The target is a bacterial arsenate reductase.

Target sequence: MPLTVTLYHNNRCSKSRAALSLLQVRGVKTKVVDYLHSPPSFDELQSIFEKLGAESPRVMMRVKDDLYCELGLDNPDLSNDDLLRAVAEHPKLLERPIVVSGDKAAIGRPLENIEALL

Starting minibinder sequence: SRFLAKKTVSEMKSIIKAGKVDKDAATMFRILIRMIKEKGYDKVSDEILREILDLAKDAVIDFEEDNN

Here is the predicted structure of the unmutated complex.
């Protein structure tokens, strides 16, 4: 039973701001992580990935960002750990918003994914 | 306040109807509208309502810039 959810947040992103507003209206206690200024560690990113239940860390990455292309992260030979280390080293690569609640996480694209966690 | 909540809902509905945002933003607005109505117009703080209005305005600006 989660008492507080964690939101990985960028206040310059309207979808991230909408996720925060949703959590606030619902009265959900929220730990807001400004991931650009308080970058998640590799271990934290690995935990998020496991809670998402996805096949690839690419679901939690901004794959259209110029830096993603510059770093060659579309290379299919890269391991999951390679991708997660890239996000740890370059926090701007993290897709947002992400909400973590207990053993589960969701990416708020679409925003309904966050509602489903609550 | 109930007044600001009604204004917030009305503005987002107007933006959707006018086609001033893309489909993803329109869906986002519909979720926020439903949430305000379900919570109760007088139960959402003015601070949250002002933030919702501000992000709605930014979504319109982003849409217009992308189409220019």

All structures and outcomes here are computed rather than measured, with each effect judged by comparing predicted interfaces.

## Round 1: M28R

M28R ranks worse than the starting design. Met28, in the binder's second helix, rests against target Lys15 and Ala18, whereas the arginine variant cannot be placed reliably. Repulsion from Lys15 is a plausible cause. The starting sequence remains the working design.

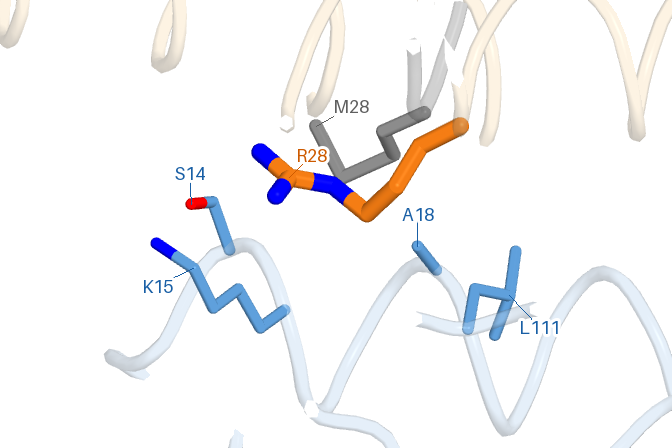
M28R beside target Lys15, Ala18 and Leu111, with the old side chain gray, the new one orange and target residues blue. These views use one predicted model apiece and draw its polar contacts as dashes; only those that persist from model to model count as bonds in the text.

## Round 2: I61E

I61E leaves the ranking essentially unchanged and is not kept. Neither side chain at this third-helix position touches the target consistently. Binder Met35 loses its contact with target Val25, at no apparent cost.

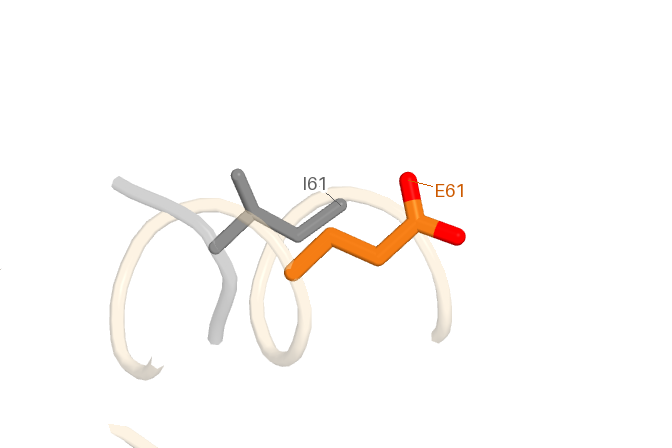
I61E, with no target residue near enough to draw.

## Round 3: R34A

The calculation strongly disfavors R34A. Binder Arg34, in the second helix, forms a salt bridge with target Glu115 but also lies near the like charge of target Arg26. Alanine removes both interactions and leaves the binding mode uncertain, suggesting that the bridge outweighs the repulsion.

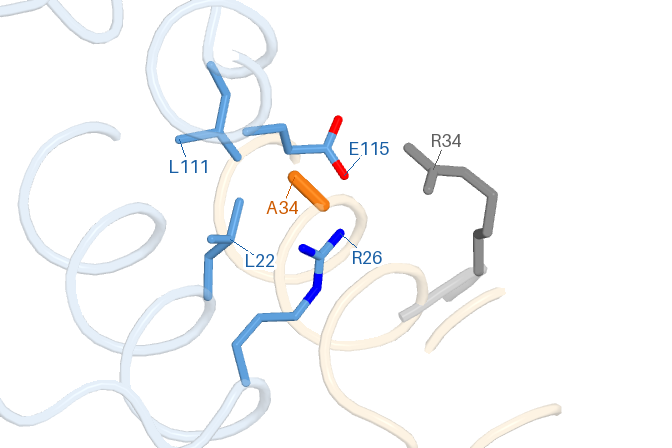
R34A overlaid on the earlier pose, near target Arg26 and Glu115.

## Round 4: I31F

I31F ranks far worse. Ile31 extends from the second helix to target Leu111 and Glu112, and no dependable complex emerges with phenylalanine. The aromatic ring may not fit the space that isoleucine fills.

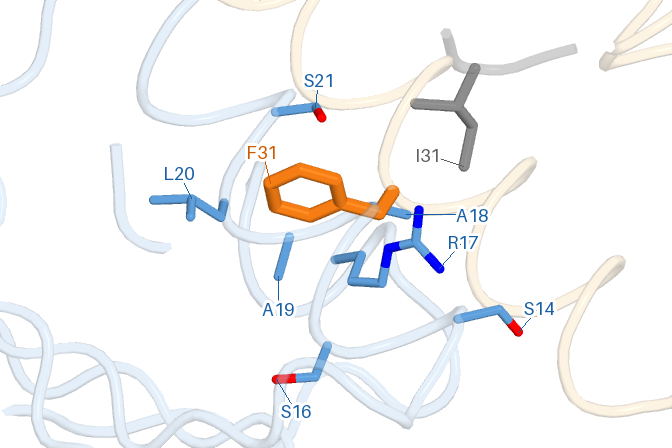
I31F superimposed on the earlier pose, with target Ser14, Arg17, Ala18 and Ser21.

## Round 5: M28D + M35L + D54S

M28D + M35L + D54S is strongly disfavored. In the working design, Met28 meets target Lys15 and Ala18, Met35 covers target Leu22 and Val25, and Asp54 grazes target Arg17. The variant's placement is too uncertain to compare contacts, and no single mutation can be blamed.

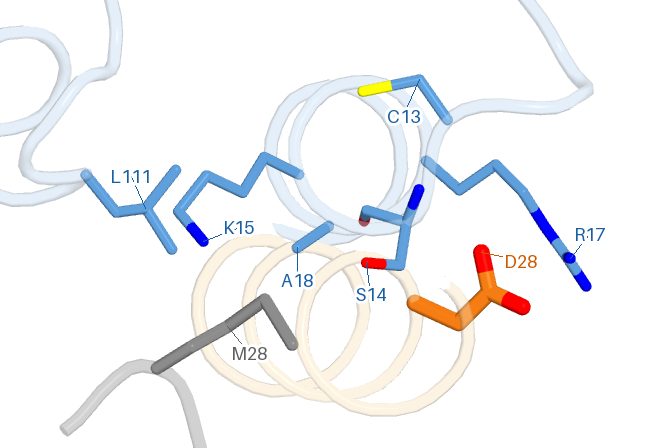
M28D overlaid on the earlier pose, near target Lys15, Ala18 and Leu111.

## Round 6: D54S

On its own, D54S ranks better and gives the new working design. Where Asp54 in the third helix only brushes target Arg17, serine makes a hydrogen bond to it. Binder Glu51 and Asp58 already form salt bridges with this arginine, so a small neutral partner may suit it better than another negative charge.

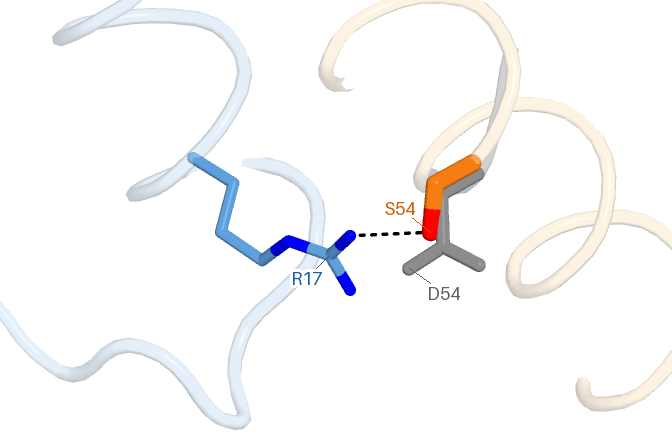
D54S beside target Arg17.

## Round 7: D24E + I31R + L55P

With D24E + I31R + L55P, the design ranks far worse. Beforehand, Asp24 lies just within reach of target Lys15, Ile31 meets target Leu111 and Glu112, and Leu55 sits against target Arg17 and Ala18. The variant has no reliable binding mode. Proline may disrupt the third helix and arginine may spoil nonpolar packing, but the effects cannot be separated.

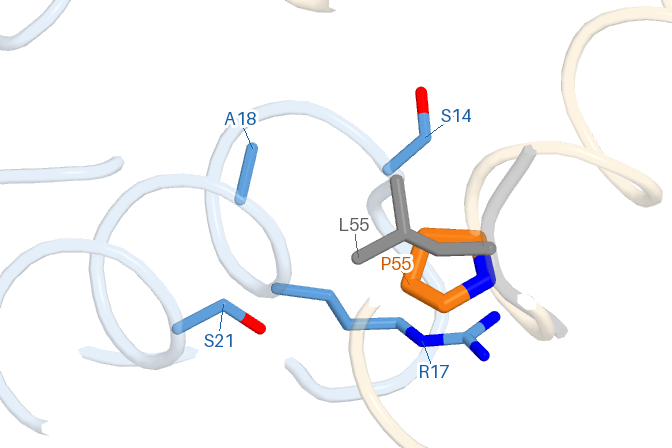
L55P laid onto the earlier pose, with target Arg17, Ala18 and Ser21.

## Round 8: M28D + K39R + I48V

The calculation strongly favors M28D + K39R + I48V, and all three enter the working design. Asp28 gives up methionine's contact with target Ala18, lies against target Lys15 and Leu111, and forms a salt bridge with that lysine. Arg39 loses lysine's packing against target Val25 but keeps the hydrogen bond to its backbone and adds one to the backbone of target Arg26. Val48, like isoleucine, touches target Gln24.

Elsewhere, binder Asp24 gains a salt bridge to Lys15, binder Leu32 settles against target Ser21 and Leu22, and binder Arg34 is no longer close to Arg26. Charge pairing around Lys15 is an attractive explanation, but M28D also belongs to the disfavored set in round 5, so the credit goes to the combination.

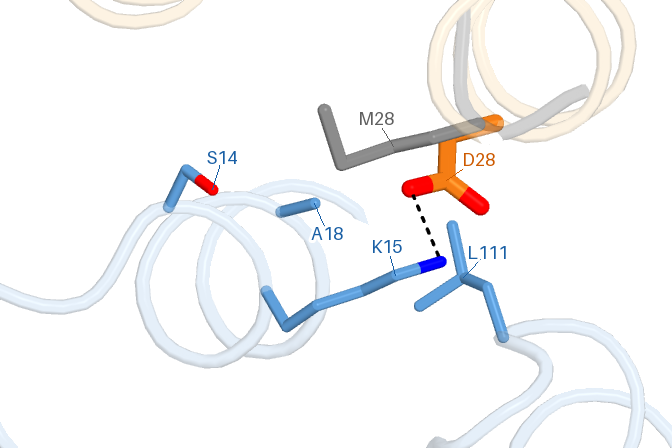
M28D with target Ser14, Lys15, Ala18 and Leu111.

## Round 9: D28E + I31V + D58H

D28E + I31V + D58H ranks far worse. Glu28 still pairs with target Lys15, and Val31 still reaches target Leu111 and Glu112. His58, however, loses aspartate's salt bridge to target Arg17, while binder Ser54 releases Arg17 and binder Asp24 loses its bridge to Lys15. The thinning of both polar networks probably contributes, though no mutation is isolated.

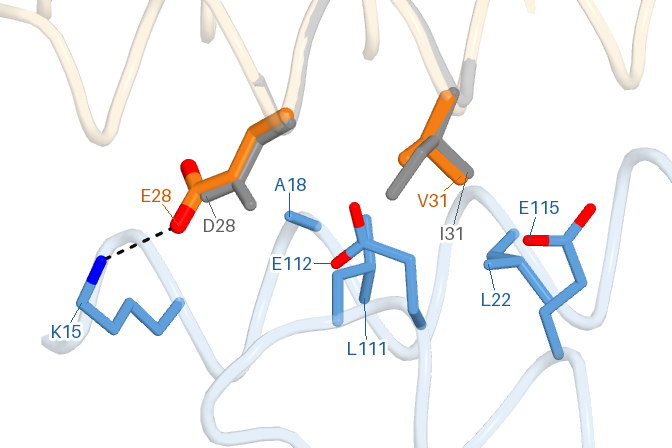
I31V and D28E near target Lys15, Leu111 and Glu112.

## Round 10: L55I

L55I is strongly disfavored by the calculation. Leu55 fits against target Arg17 and Ala18, but its isomer yields no trustworthy arrangement. Isoleucine branches closer to the backbone, so shape appears to matter here as well as nonpolar character.

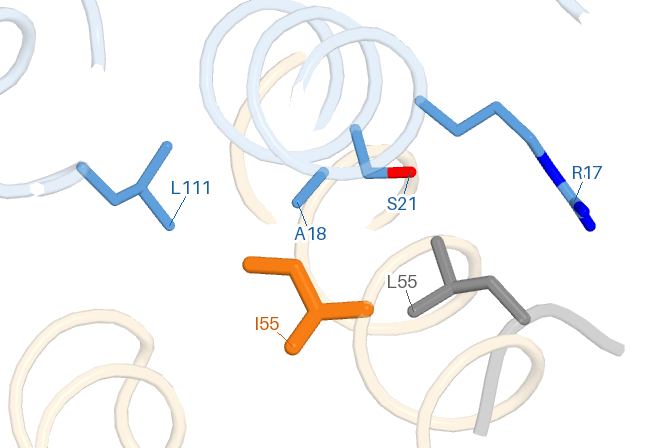
L55I superimposed on the earlier pose, beside target Arg17 and Ala18.

## Round 11: T27Y + V48T + S54I

T27Y + V48T + S54I ranks worse. Thr27 skims target Glu112, whereas tyrosine finds no lasting partner. Thr48 retains the contact with target Gln24 and adds target Val25. Ile54 cannot supply serine's hydrogen bond to target Arg17, a likely but unproven source of the decline.

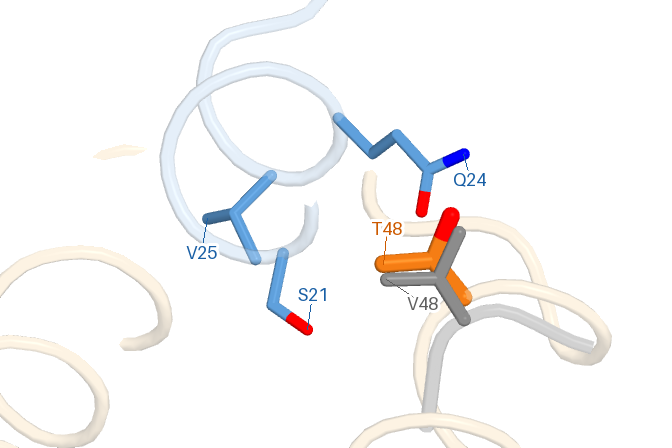
V48T with target Ser21, Gln24 and Val25.

## Round 12: D28Q

D28Q makes the ranking far worse. Neutral glutamine cannot reproduce the salt bridge from Asp28 to target Lys15, and the binder's position becomes uncertain. This suggests that the working design relies on the negative charge, although the side chain also grows longer.

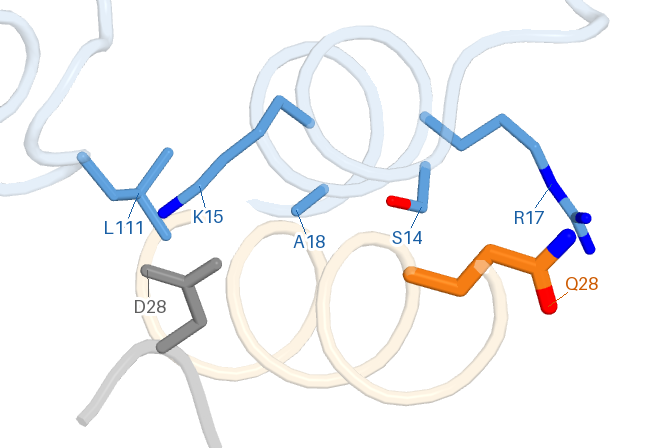
D28Q overlaid on the earlier pose, near target Lys15 and Leu111.

## Round 13: I31L

The calculation heavily disfavors I31L. The packing of Ile31 against target Leu111 and Glu112 gives way to a poorly defined complex. Since phenylalanine fares similarly, the site seems to select for isoleucine's shape.

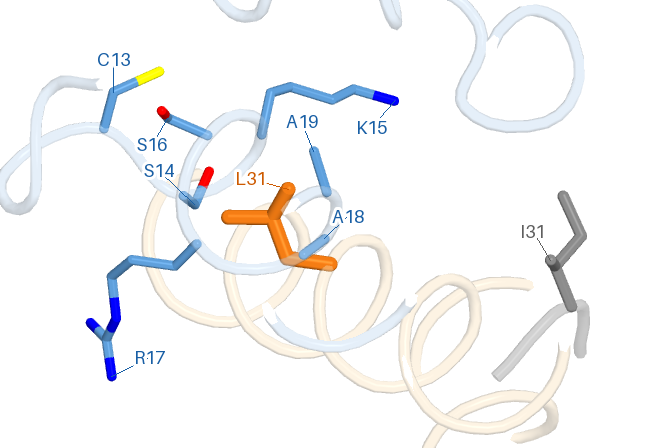
I31L laid onto the earlier pose, with target residues Cys13 through Ala19.

## Round 14: E51M

E51M ranks far worse. In the third helix, methionine trades glutamate's salt bridge with target Arg17 for packing against target Leu20 and Ser21. Binder Ser54 also loses its hydrogen bond, so Glu51 may help hold Arg17 where the serine can reach it.

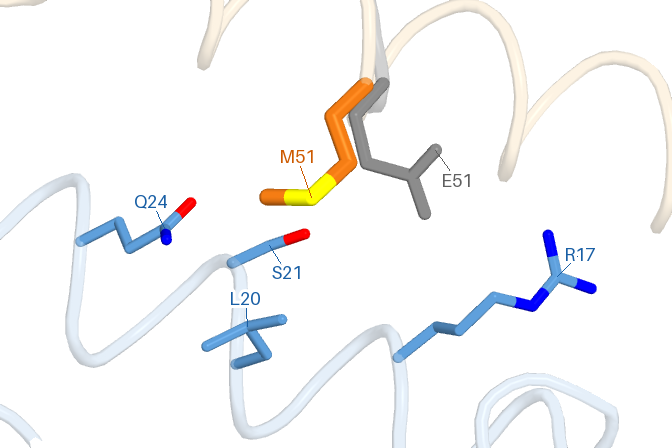
E51M among target Arg17, Leu20, Ser21 and Gln24.

## Round 15: L55D

L55D is strongly disfavored. Aspartate loses leucine's contact with target Ala18 but still touches target Arg17 and gains a salt bridge to it. Meanwhile, binder Glu51, Ser54 and Asp58 all lose their bonds to that arginine. The new bridge apparently comes at the expense of a whole network.

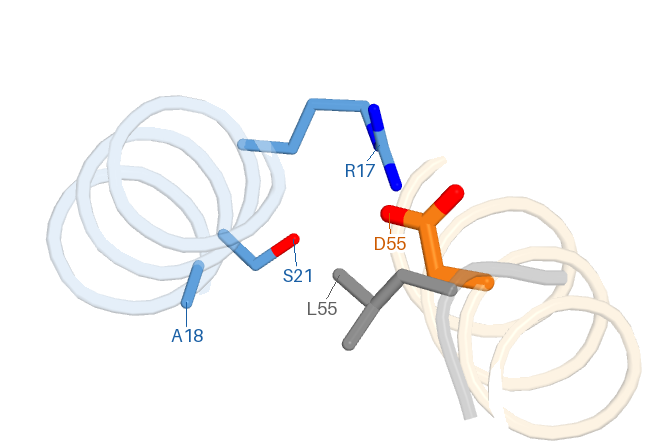
L55D beside target Arg17, Ala18 and Ser21.

## Round 16: M35L

M35L ranks better and is carried forward. In the working design, Met35 in the second helix touches target Leu22, Arg26 and Glu115. Leucine keeps the first two, and binder Arg39 loses its hydrogen bond to the Arg26 backbone. These contacts do not explain the gain, though the less flexible leucine may fit more readily.

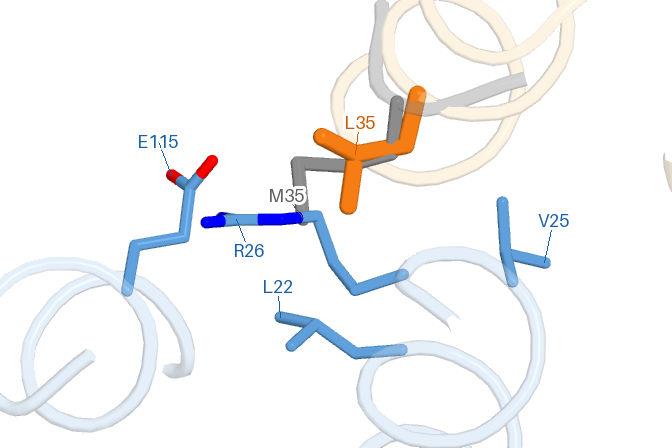
M35L with target Leu22, Val25, Arg26 and Glu115.

## The resulting design

The best design carries M28D + M35L + K39R + I48V + D54S and ranks far better than the start, with a confidently predicted interface.

Final sequence: SRFLAKKTVSEMKSIIKAGKVDKDAATDFRILIRLIKERGYDKVSDEVLREILSLAKDAVIDFEEDNN

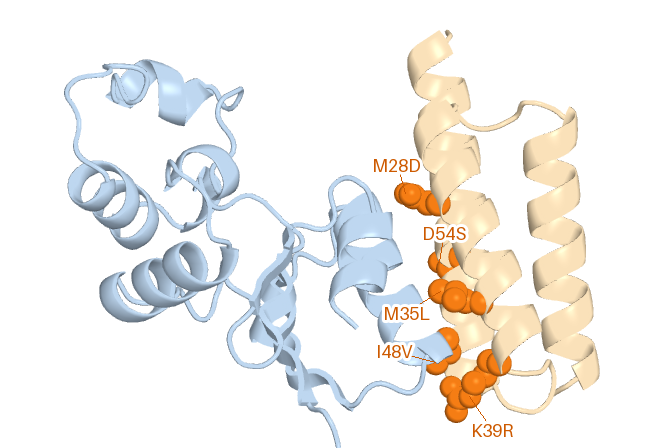
The final complex, with the target pale blue, the binder pale orange and side chains that differ from the start as orange spheres.

This design contains all three mutations disfavored together in round 5, showing how much their predicted effect depends on the rest of the sequence.

The predictions favor a binder that surrounds the target's charges with complementary partners. Binder Asp24 and Asp28 pair with target Lys15, and binder Arg34 with target Glu115. Target Arg17 is best served by acids at binder positions 51 and 58 and a small hydrogen-bonding serine at 54. Binder Arg39 adds a hydrogen bond to the backbone of target Val25.

Between these polar sites, the predictions favor aliphatic side chains of particular shapes: Ile31 against target Leu111, Leu55 against target Arg17 and Ala18, and Leu35 against target Leu22, with binder Leu32, Ile36, Val44, Val48 and Ile52 completing the surface. In the binder, they disfavor arginine or glutamine at 28, removal of the charge at 34 or 51, an acid at 55, and even an exchange of isomers at 31 or 55.